# An antibody Fv against elongation factor 1-beta

An arginine sits on the last strand of elongation factor 1-beta from Thermococcus kodakarensis, just before the isoleucine that ends the chain. Around it, strands and loops formed the site for an antibody Fv. All structures here were computed, and every verdict on binding came from those models rather than from measurement.

Target: MSDYNLVGVIKVMPTDPDVNLDELEEKLKAVIPEKYGLAKVEREPIAFGLVALKFYVLGRDEEGYSFDEVADIFRQVENVESAEVETVSRI

Starting Fv: VH: EVQLVESGGGLVQPGGSLRLSCATSGFTFDDYRISWVRQAPGKGLVWIGEVIEEFDLINYTPSLKDQFTISRDNAKNTLYLQMNSLRAEDTAVYYCTRGTVEDLFEPEEIENYWGQGTLVTVSS VL: DIQMTQSPSSLSASVGDRVTITCRASQDIGDYLNWYQQKPGKAPKLLIYYADNLESGVPSRFSGSGSGTDFTFTISSLQPEDIATYYCQQIYSSSKTFGQGTKLEIK

Predicted starting complex, target first:
Amino acid sequence: MSDYNLVGVIKVMPTDPDVNLDELEEKLKAVIPEKYGLAKVEREPIAFGLVALKFYVLGRDEEGYSFDEVADIFRQVENVESAEVETVSRI
Amino acid sequence: EVQLVESGGGLVQPGGSLRLSCATSGFTFDDYRISWVRQAPGKGLVWIGEVIEEFDLINYTPSLKDQFTISRDNAKNTLYLQMNSLRAEDTAVYYCTRGTVEDLFEPEEIENYWGQGTLVTVSS
Amino acid sequence: DIQMTQSPSSLSASVGDRVTITCRASQDIGDYLNWYQQKPGKAPKLLIYYADNLESGVPSRFSGSGSGTDFTFTISSLQPEDIATYYCQQIYSSSKTFGQGTKLEIK
């Protein structure tokens, strides 16, 4: 049941440059609620070795889907300094 | 130069299968949405489905999903349409067309291109 | 699926006339609507995107307006080269439905 029509980009900032990004990415993928899709994860260098993770989460424009919900879940994960919905677009 | 070229059309008997190709050049396949649209002779446009490769997403018109399968070969920059259990009403010119995905907001302009189409005729 | 209904199905007008074609969606689609022109024997060409944005290289006599369920496509002064069939397409849902088309002829 993967008839998605929205993509939300959630930008995750790790707590520091020494955070294991492979482990953090794996933890974050595991906490995305099953009803959402995940198209890709990009790494965006910020400064001084700090790298953001950008999660391209797929959803629907209907009750029960909220990219802010996913961002809230991401904020609860260890080594996450921040998680914000950067953009939302229809696809 | 941006190009989309459809091929693989022809005459096929009812109940048969056919695979169409959309060869693309002049752009990065992964950065765009590529769609199949058909038009029966003298009739209107019917959207079939699309690939958004960056998102690993394939969408279909629901009524056609059981009959048609969209796939792609990124190394060849080629989109495919597998058509099964063909019937006379599937006779049409089949187009591929490109639209934007790269700008998740309203773009300054749409980079919309269409191929020339390939004719599929389903007849006894 | 979202149904798109165009009106009229066909029309005939004189050079210089103002031509109006409408498109109605079966549900609110915001401004997620495109207009295409298809000349005989040719592939369609995008004219208007997101209801009212003119694609690059399209003459300014073409325009679009509307939002929600009711959309209008206008040619301010009809030219001989505008003989074509015009289609709207909703791009709101994952299944991007076309209207049935409007055939425009010159008297």
């Amino acid at each position: 049941m993967s008839d998605y029509n929205l993509v939300g980009v959630i930008k995750v900032m790790p707590t520091d440059p020494d955070v294991n990004l492979d482990e953090l990415e794996e933890k974050l993928k595991a906490v995305i609620p099953e009803k959402y899709g995940l198209a890709k994860v990009e790494r965006e260098p910020i400064a001084f070795g700090l790298v953001a993770l950008k999660f391209y989460v797929l959803g629907r424009d209907e009750e029960g889907y909220s990219f802010d919900e996913v961002a809230d879940i991401f904020r609860q994960v260890e080594n996450v300094e921040s998680a914000e919905v950067e953009t939302v677009s229809r696809i | 130069e941006v190009q989309l070229v459809e091929s693989g059309g022809g005459l096929v008997q009812p109940g048969g299968s056919l695979r169409l190709s959309c060869a693309t050049s002049g752009f990065t396949f992964d950065d765009y949405r590529i769609s199949w649209v058909r038009q029966a002779p003298g009739k209107g446009l019917v959207w079939i489905g699309e690939v958004i490769e960056e998102f690993d997403l394939i969408n279909y018109t629901p009524s056609l999903k059981d009959q048609f399968t969209i796939s792609r070969d990124n190394a060849k920059n080629t989109l495919y349409l597998q058509m099964n259990s063909l019937r006379a009403e599937d006779t049409a010119v089949y187009y591929c067309t490109r639209g934007t995905v790269e700008d998740l907001f309203e773009p300054e302009e749409i980079e919309n291109y269409w191929g020339q189409g390939t004719l599929v005729t389903v007849s006894s | 699926d979202i149904q798109m209904t165009q009106s009229p199905s066909s029309l005939s007008a004189s050079v210089g006339d103002r031509v109006t074609i409408t498109c109605r969606a079966s549900q609110d689609i915001g401004d997620y609507l495109n207009w295409y022109q298809q000349k005989p024997g040719k592939a369609p060409k995008l004219l208007i995107y997101y209801a009212d944005n003119l694609e690059s290289g399209v003459p300014s006599r073409f325009s679009g307006s509307g939002s929600g369920t009711d959309f209008t496509f206008t040619i301010s002064s009809l030219q001989p080269e505008d003989i074509a069939t015009y289609y709207c397409q909703q791009i709101y849902s994952s299944s991007k439905t076309f209207g049935q088309g409007t055939k425009l002829e010159i008297k």

Numbering is sequential along each chain. Antibody residues are marked heavy or light, and each variant was made from, and compared with, the incumbent, the best design so far.

## Heavy D56N and light Y92D

Together, heavy D56N and light Y92D increased predicted affinity greatly, giving a new incumbent. In CDR-L3, light Tyr92 had hydrogen-bonded to target Asp61 and lain against target Arg90; the aspartate instead formed a salt bridge with that arginine. Heavy Asn56 only grazed target Ala39. The pose shifted, bringing heavy Arg33 and Ile52 against target Ile91. This variant alone could not divide the credit.

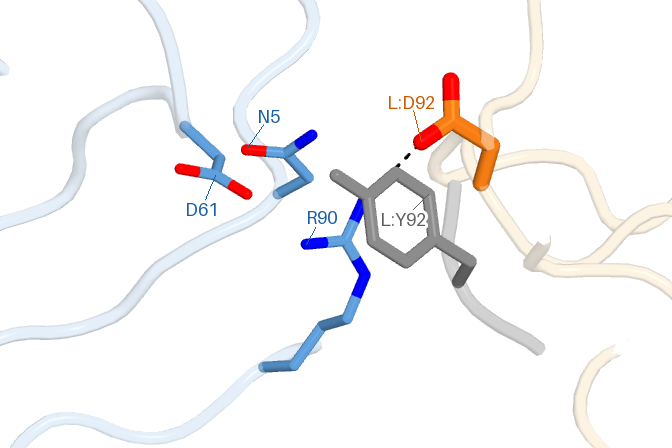
Light Y92D near target Asn5, Asp61 and Arg90, with the old side chain gray, the new one orange and target residues blue. Each close-up shows one of several predicted models, with close polar atoms joined by dashes; some don't hold up in repeat predictions, and the text doesn't count them.

## Heavy F55L

Heavy F55L made a much poorer predicted binder. The CDR-H2 phenylalanine had rested on target Val7, Tyr56, Ser89 and Ile91. Leucine kept all but Ser89, and heavy Arg33 and Glu102 lost their hydrogen bonds to the target Arg90 backbone. The broad ring probably filled this largely hydrophobic patch better.

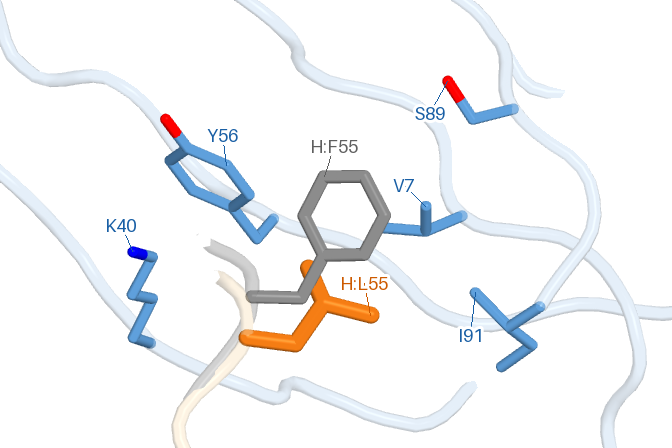
Heavy F55L with target Val7, Lys40, Tyr56, Ser89 and Ile91.

## Light D92Y

Predicted affinity fell sharply with light D92Y. Tyrosine hydrogen-bonded to target Asn5, Asp61 and Arg90, but the salt bridge vanished, and the shifted pose drew heavy Arg33 and Ile52 off target Ile91. Because heavy Asn56 remained, this reversal pointed to the aspartate as the main source of the earlier gain.

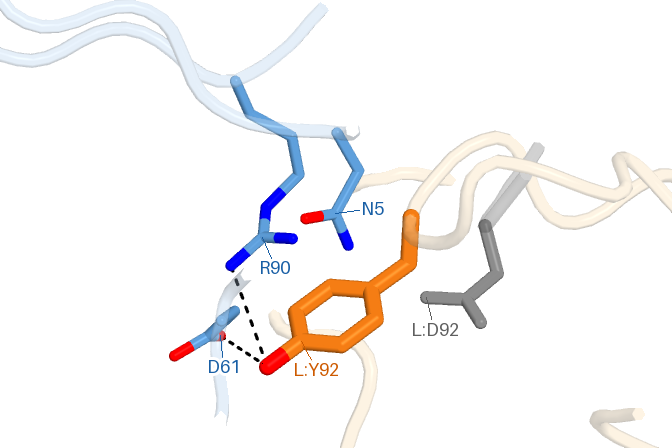
Light D92Y with target Asn5, Asp61 and Arg90.

## Light S94N

Light S94N left predicted affinity essentially unchanged, and serine stayed. The CDR-L3 residue traded hydrogen bonds to target Asp3 for one to the target Tyr4 backbone, so either small polar side chain seemed adequate.

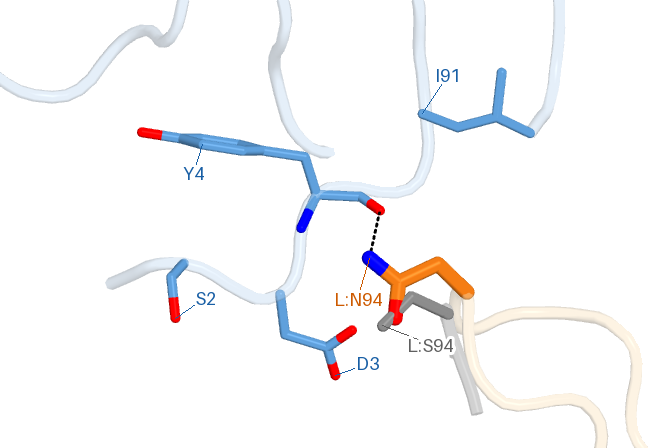
Light S94N with target Ser2, Asp3, Tyr4 and Ile91.

## Heavy L57V

With heavy L57V, predicted affinity decreased. The CDR-H2 leucine had touched target Leu58 and Ile91, whereas valine reached only Ile91, suggesting that it was too short to cover both.

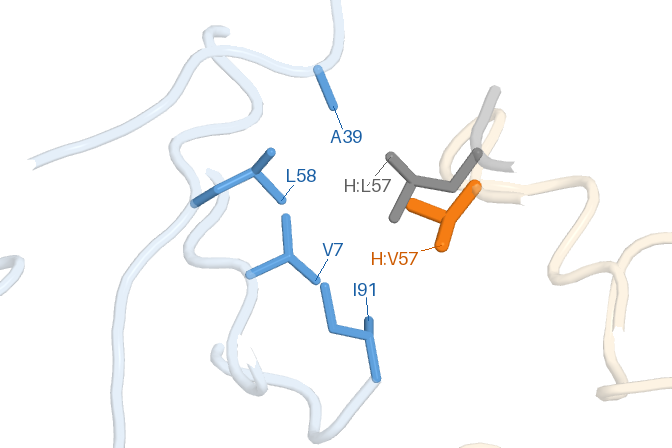
Heavy L57V with target Val7, Ala39, Leu58 and Ile91.

## Heavy F105G

Heavy F105G gave a poorer predicted binder. The CDR-H3 ring had lain along the target strand from Val85 to Val88, and glycine made no lasting contact. A new hydrogen bond from heavy Asp103 to target Ser89 apparently could not make up for the uncovered surface.

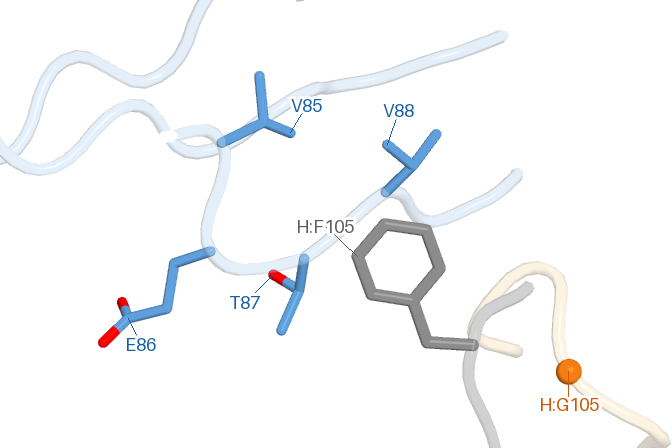
Heavy F105G with target Val85, Glu86, Thr87 and Val88.

## Heavy I52T and E53A

Pairing heavy I52T with E53A lowered predicted affinity. In CDR-H2, the smaller, more polar threonine lost isoleucine's contact with target Ile91, while position 53 had no steady partner before or after. The pose moved, and heavy Arg33 also left Ile91. Lost hydrophobic contact was plausible as a cause, but neither replacement was tested alone.

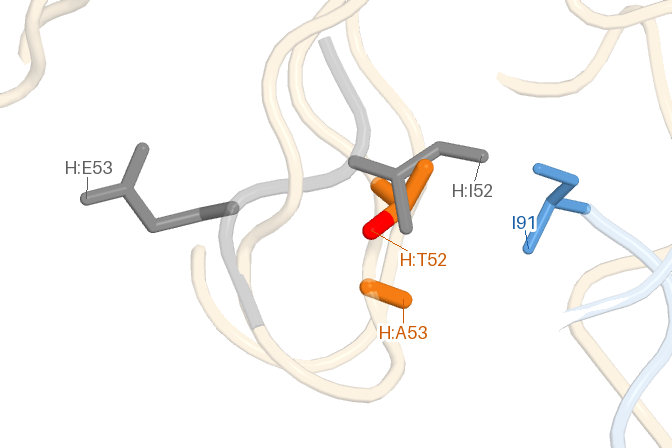
Heavy I52T and E53A with target Ile91.

## Heavy D103G

The heavy D103G variant was a poorer predicted binder. Aspartate and glycine both merely brushed target Thr87, Val88 and Ser89, so direct contacts explained little. Neighboring heavy Leu104 lost its backbone hydrogen bond with target Val88, hinting that the aspartate helped shape CDR-H3.

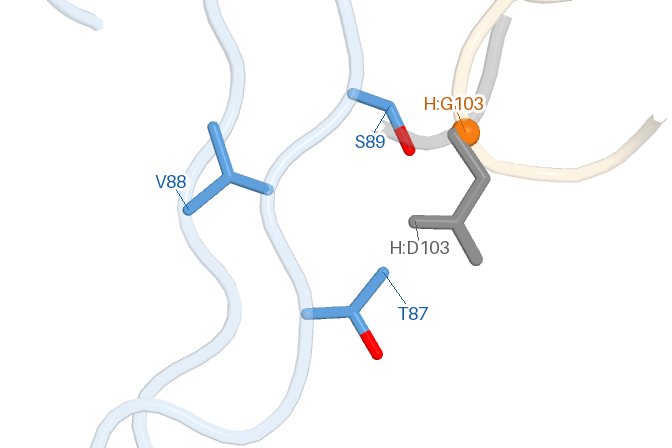
Heavy D103G with target Thr87, Val88 and Ser89.

## Heavy E102Y and D103E

Predicted affinity dropped when heavy E102Y and D103E were combined. Glu102 had shared a backbone hydrogen bond with target Arg90; tyrosine only skimmed that region, and Glu103 hardly reached target Ser89. Heavy Phe105 also lost target Glu86 and Thr87, as though the pair had unsettled the loop.

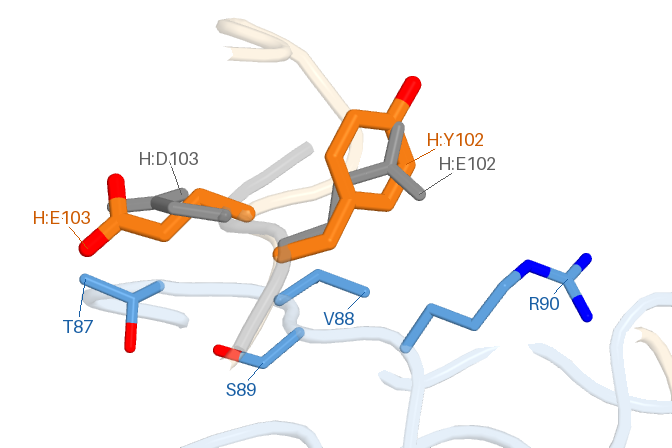
Heavy E102Y and D103E with target Thr87, Val88, Ser89 and Arg90.

## Heavy L57V and E102K

Heavy L57V with E102K also decreased predicted affinity. Valine again missed target Leu58, while lysine kept the backbone bond to target Arg90 despite its reversed charge. Since valine had been unfavorable alone, the loss could not be pinned on lysine.

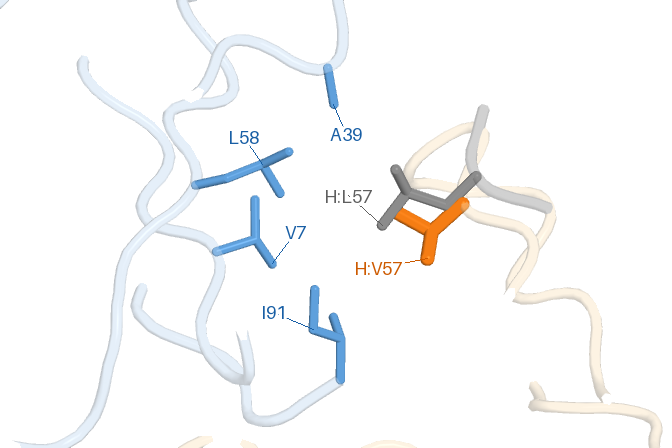
Heavy L57V with target Val7, Ala39, Leu58 and Ile91.

## Heavy F55L and E102D

Combining heavy F55L and E102D produced a far poorer predicted binder. In a shifted pose, Leu55 gained target Ala39 but lost Tyr56 and Ser89. The backbone bonds from heavy positions 102 and 104 to the target strand disappeared. F55L had been very costly alone, leaving the aspartate's share uncertain.

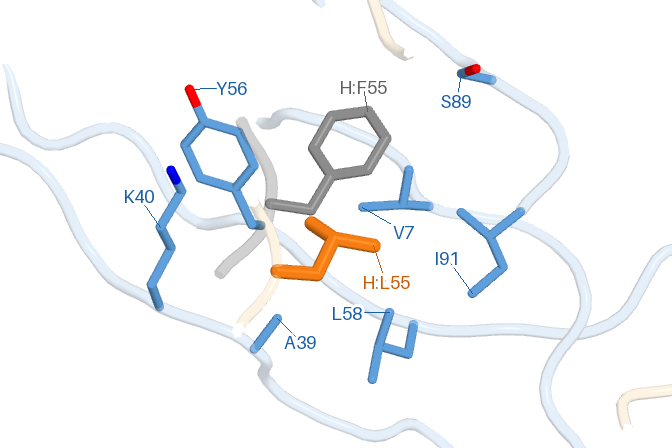
Heavy F55L with target Val7, Ala39, Lys40, Tyr56, Leu58, Ser89 and Ile91.

## Heavy D103F

Heavy D103F reduced predicted affinity. Where aspartate had made only glancing contact, the ring met target Val7, Val9, Tyr56, Thr87 and Ser89. However, the pose changed, and heavy Arg33 and Glu102 lost their bonds to the target Arg90 backbone. The added contact seemed to come at the expense of the existing fit.

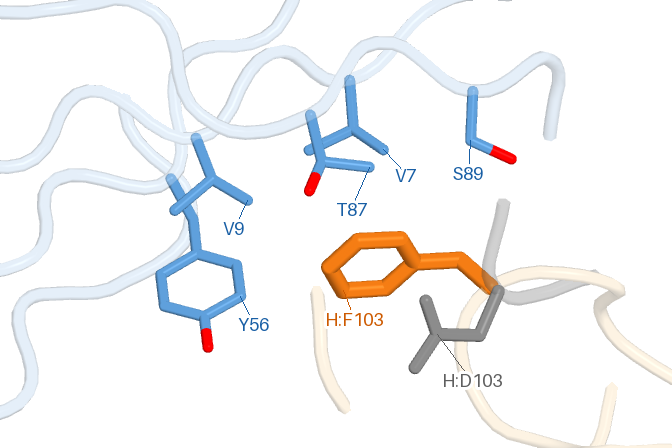
Heavy D103F with target Val7, Val9, Tyr56, Thr87 and Ser89, the old binder laid onto the new pose.

## Heavy E102Q

Predicted affinity held about level with heavy E102Q, which was not adopted. Glutamine preserved the backbone bond with target Arg90, suggesting that the negative charge was dispensable in this design.

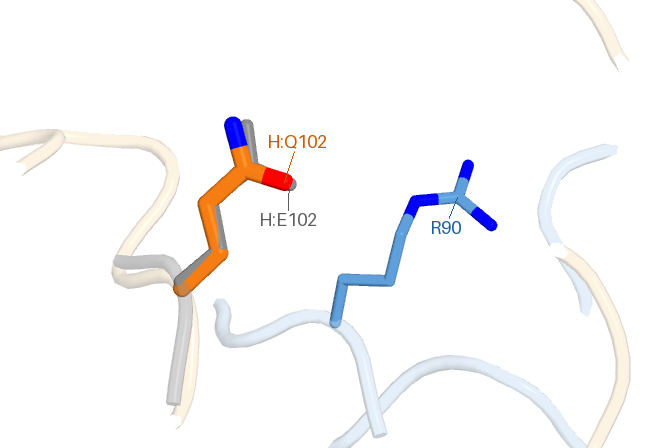
Heavy E102Q with target Arg90.

## Heavy L57I and F105D

Heavy L57I plus F105D yielded a poorer predicted binder. Isoleucine, like valine, kept target Ile91 but missed Leu58, and Asp105 abandoned the strand that phenylalanine had covered. Both losses echoed earlier variants, and either could have contributed.

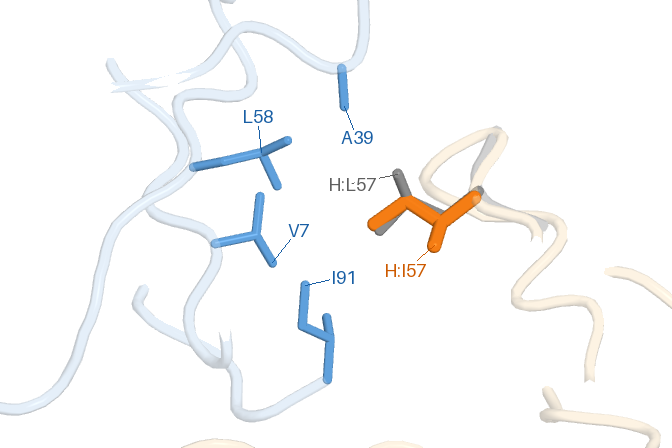
Heavy L57I with target Val7, Ala39, Leu58 and Ile91.

## Heavy F55Q

A large decrease in predicted affinity followed heavy F55Q. Glutamine still touched target Val7 and Tyr56 and hydrogen-bonded to Ser89 and Lys40, but the pose shifted, and heavy positions 33, 55 and 57 all left target Ile91. Polar bonds appeared to be no substitute for the ring.

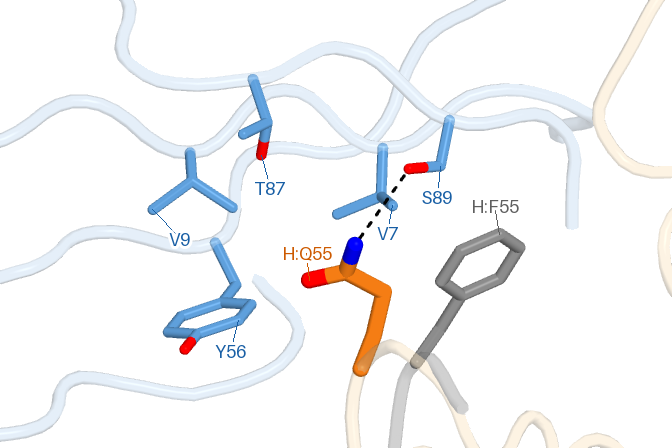
Heavy F55Q with target Val7, Val9, Tyr56, Thr87 and Ser89, the old binder laid onto the new pose.

## Light G30R

Light G30R made a better predicted binder and became the incumbent. The CDR-L1 glycine had had no steady partner. Arginine reached an acidic target loop, hydrogen-bonding to the Asp61 backbone and forming a salt bridge with Glu62, a charge match that likely explained the gain. Target Arg90 also acquired salt bridges with heavy Glu102 and light Asp31, although heavy Leu57 slipped off target Ile91.

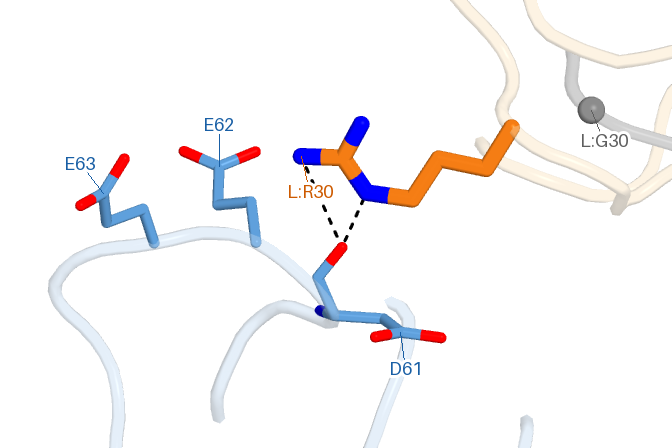
Light G30R with target Asp61, Glu62 and Glu63.

## Heavy D103V and light D92Y

Heavy D103V with light D92Y decreased predicted affinity steeply. In the new incumbent, light Asp92 had hydrogen-bonded to target Asn5 and paired with target Arg60; tyrosine gave up both to lie against target Arg90. Heavy Val103 reached target Val7 and Tyr56, and the pose shifted. The result matched the earlier cost of D92Y, though valine's part was not isolated.

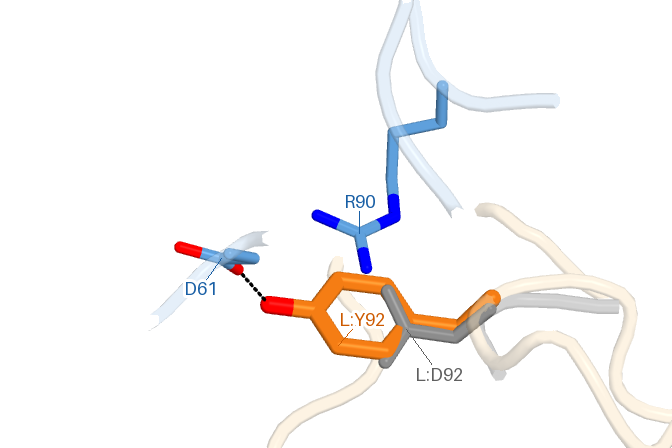
Light D92Y with target Asp61 and Arg90, the old binder laid onto the new pose.

## What the predictions favor

The best design carried heavy D56N, light Y92D and light G30R. It was a far better predicted binder than the start, with a confidently modelled interface.

Final Fv: VH: EVQLVESGGGLVQPGGSLRLSCATSGFTFDDYRISWVRQAPGKGLVWIGEVIEEFNLINYTPSLKDQFTISRDNAKNTLYLQMNSLRAEDTAVYYCTRGTVEDLFEPEEIENYWGQGTLVTVSS VL: DIQMTQSPSSLSASVGDRVTITCRASQDIRDYLNWYQQKPGKAPKLLIYYADNLESGVPSRFSGSGSGTDFTFTISSLQPEDIATYYCQQIDSSSKTFGQGTKLEIK

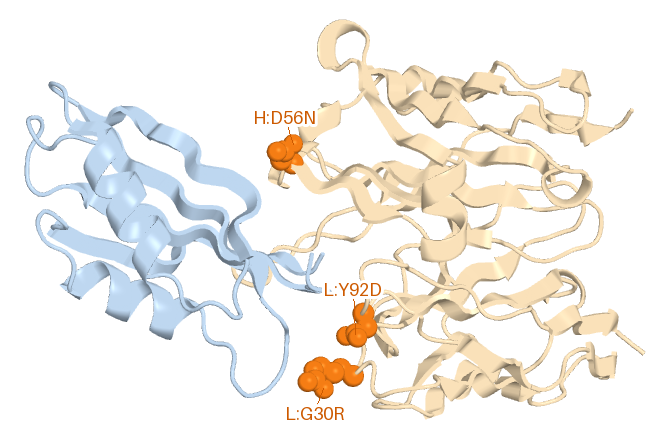
The final complex, with the target pale blue, the binder pale orange and side chains that differ from the start as orange spheres.

On the light chain, the predictions favored complementary charges: aspartate at 92, near target Arg60 and Arg90, and arginine at 30, facing target Asp61 and Glu62.

On the heavy chain, they favored phenylalanine at 55 over target Val7, Tyr56 and Ile91, and another at 105 along the Val85 to Val88 strand. Leucine was preferred at 57 and aspartate at 103, despite the latter's scant contact. Heavy Arg33 and Ile52 held target Ile91, while the backbone at heavy 102 and 104 bonded to the target strand. Heavy 102 tolerated glutamine, and light 94 asparagine.

The replacements to avoid were those that removed either ring, shortened heavy 57, put glycine or a bulky hydrophobe at heavy 103, or restored tyrosine at light 92. New contacts did not raise predicted affinity when they cost the hold on target Arg90 and Ile91.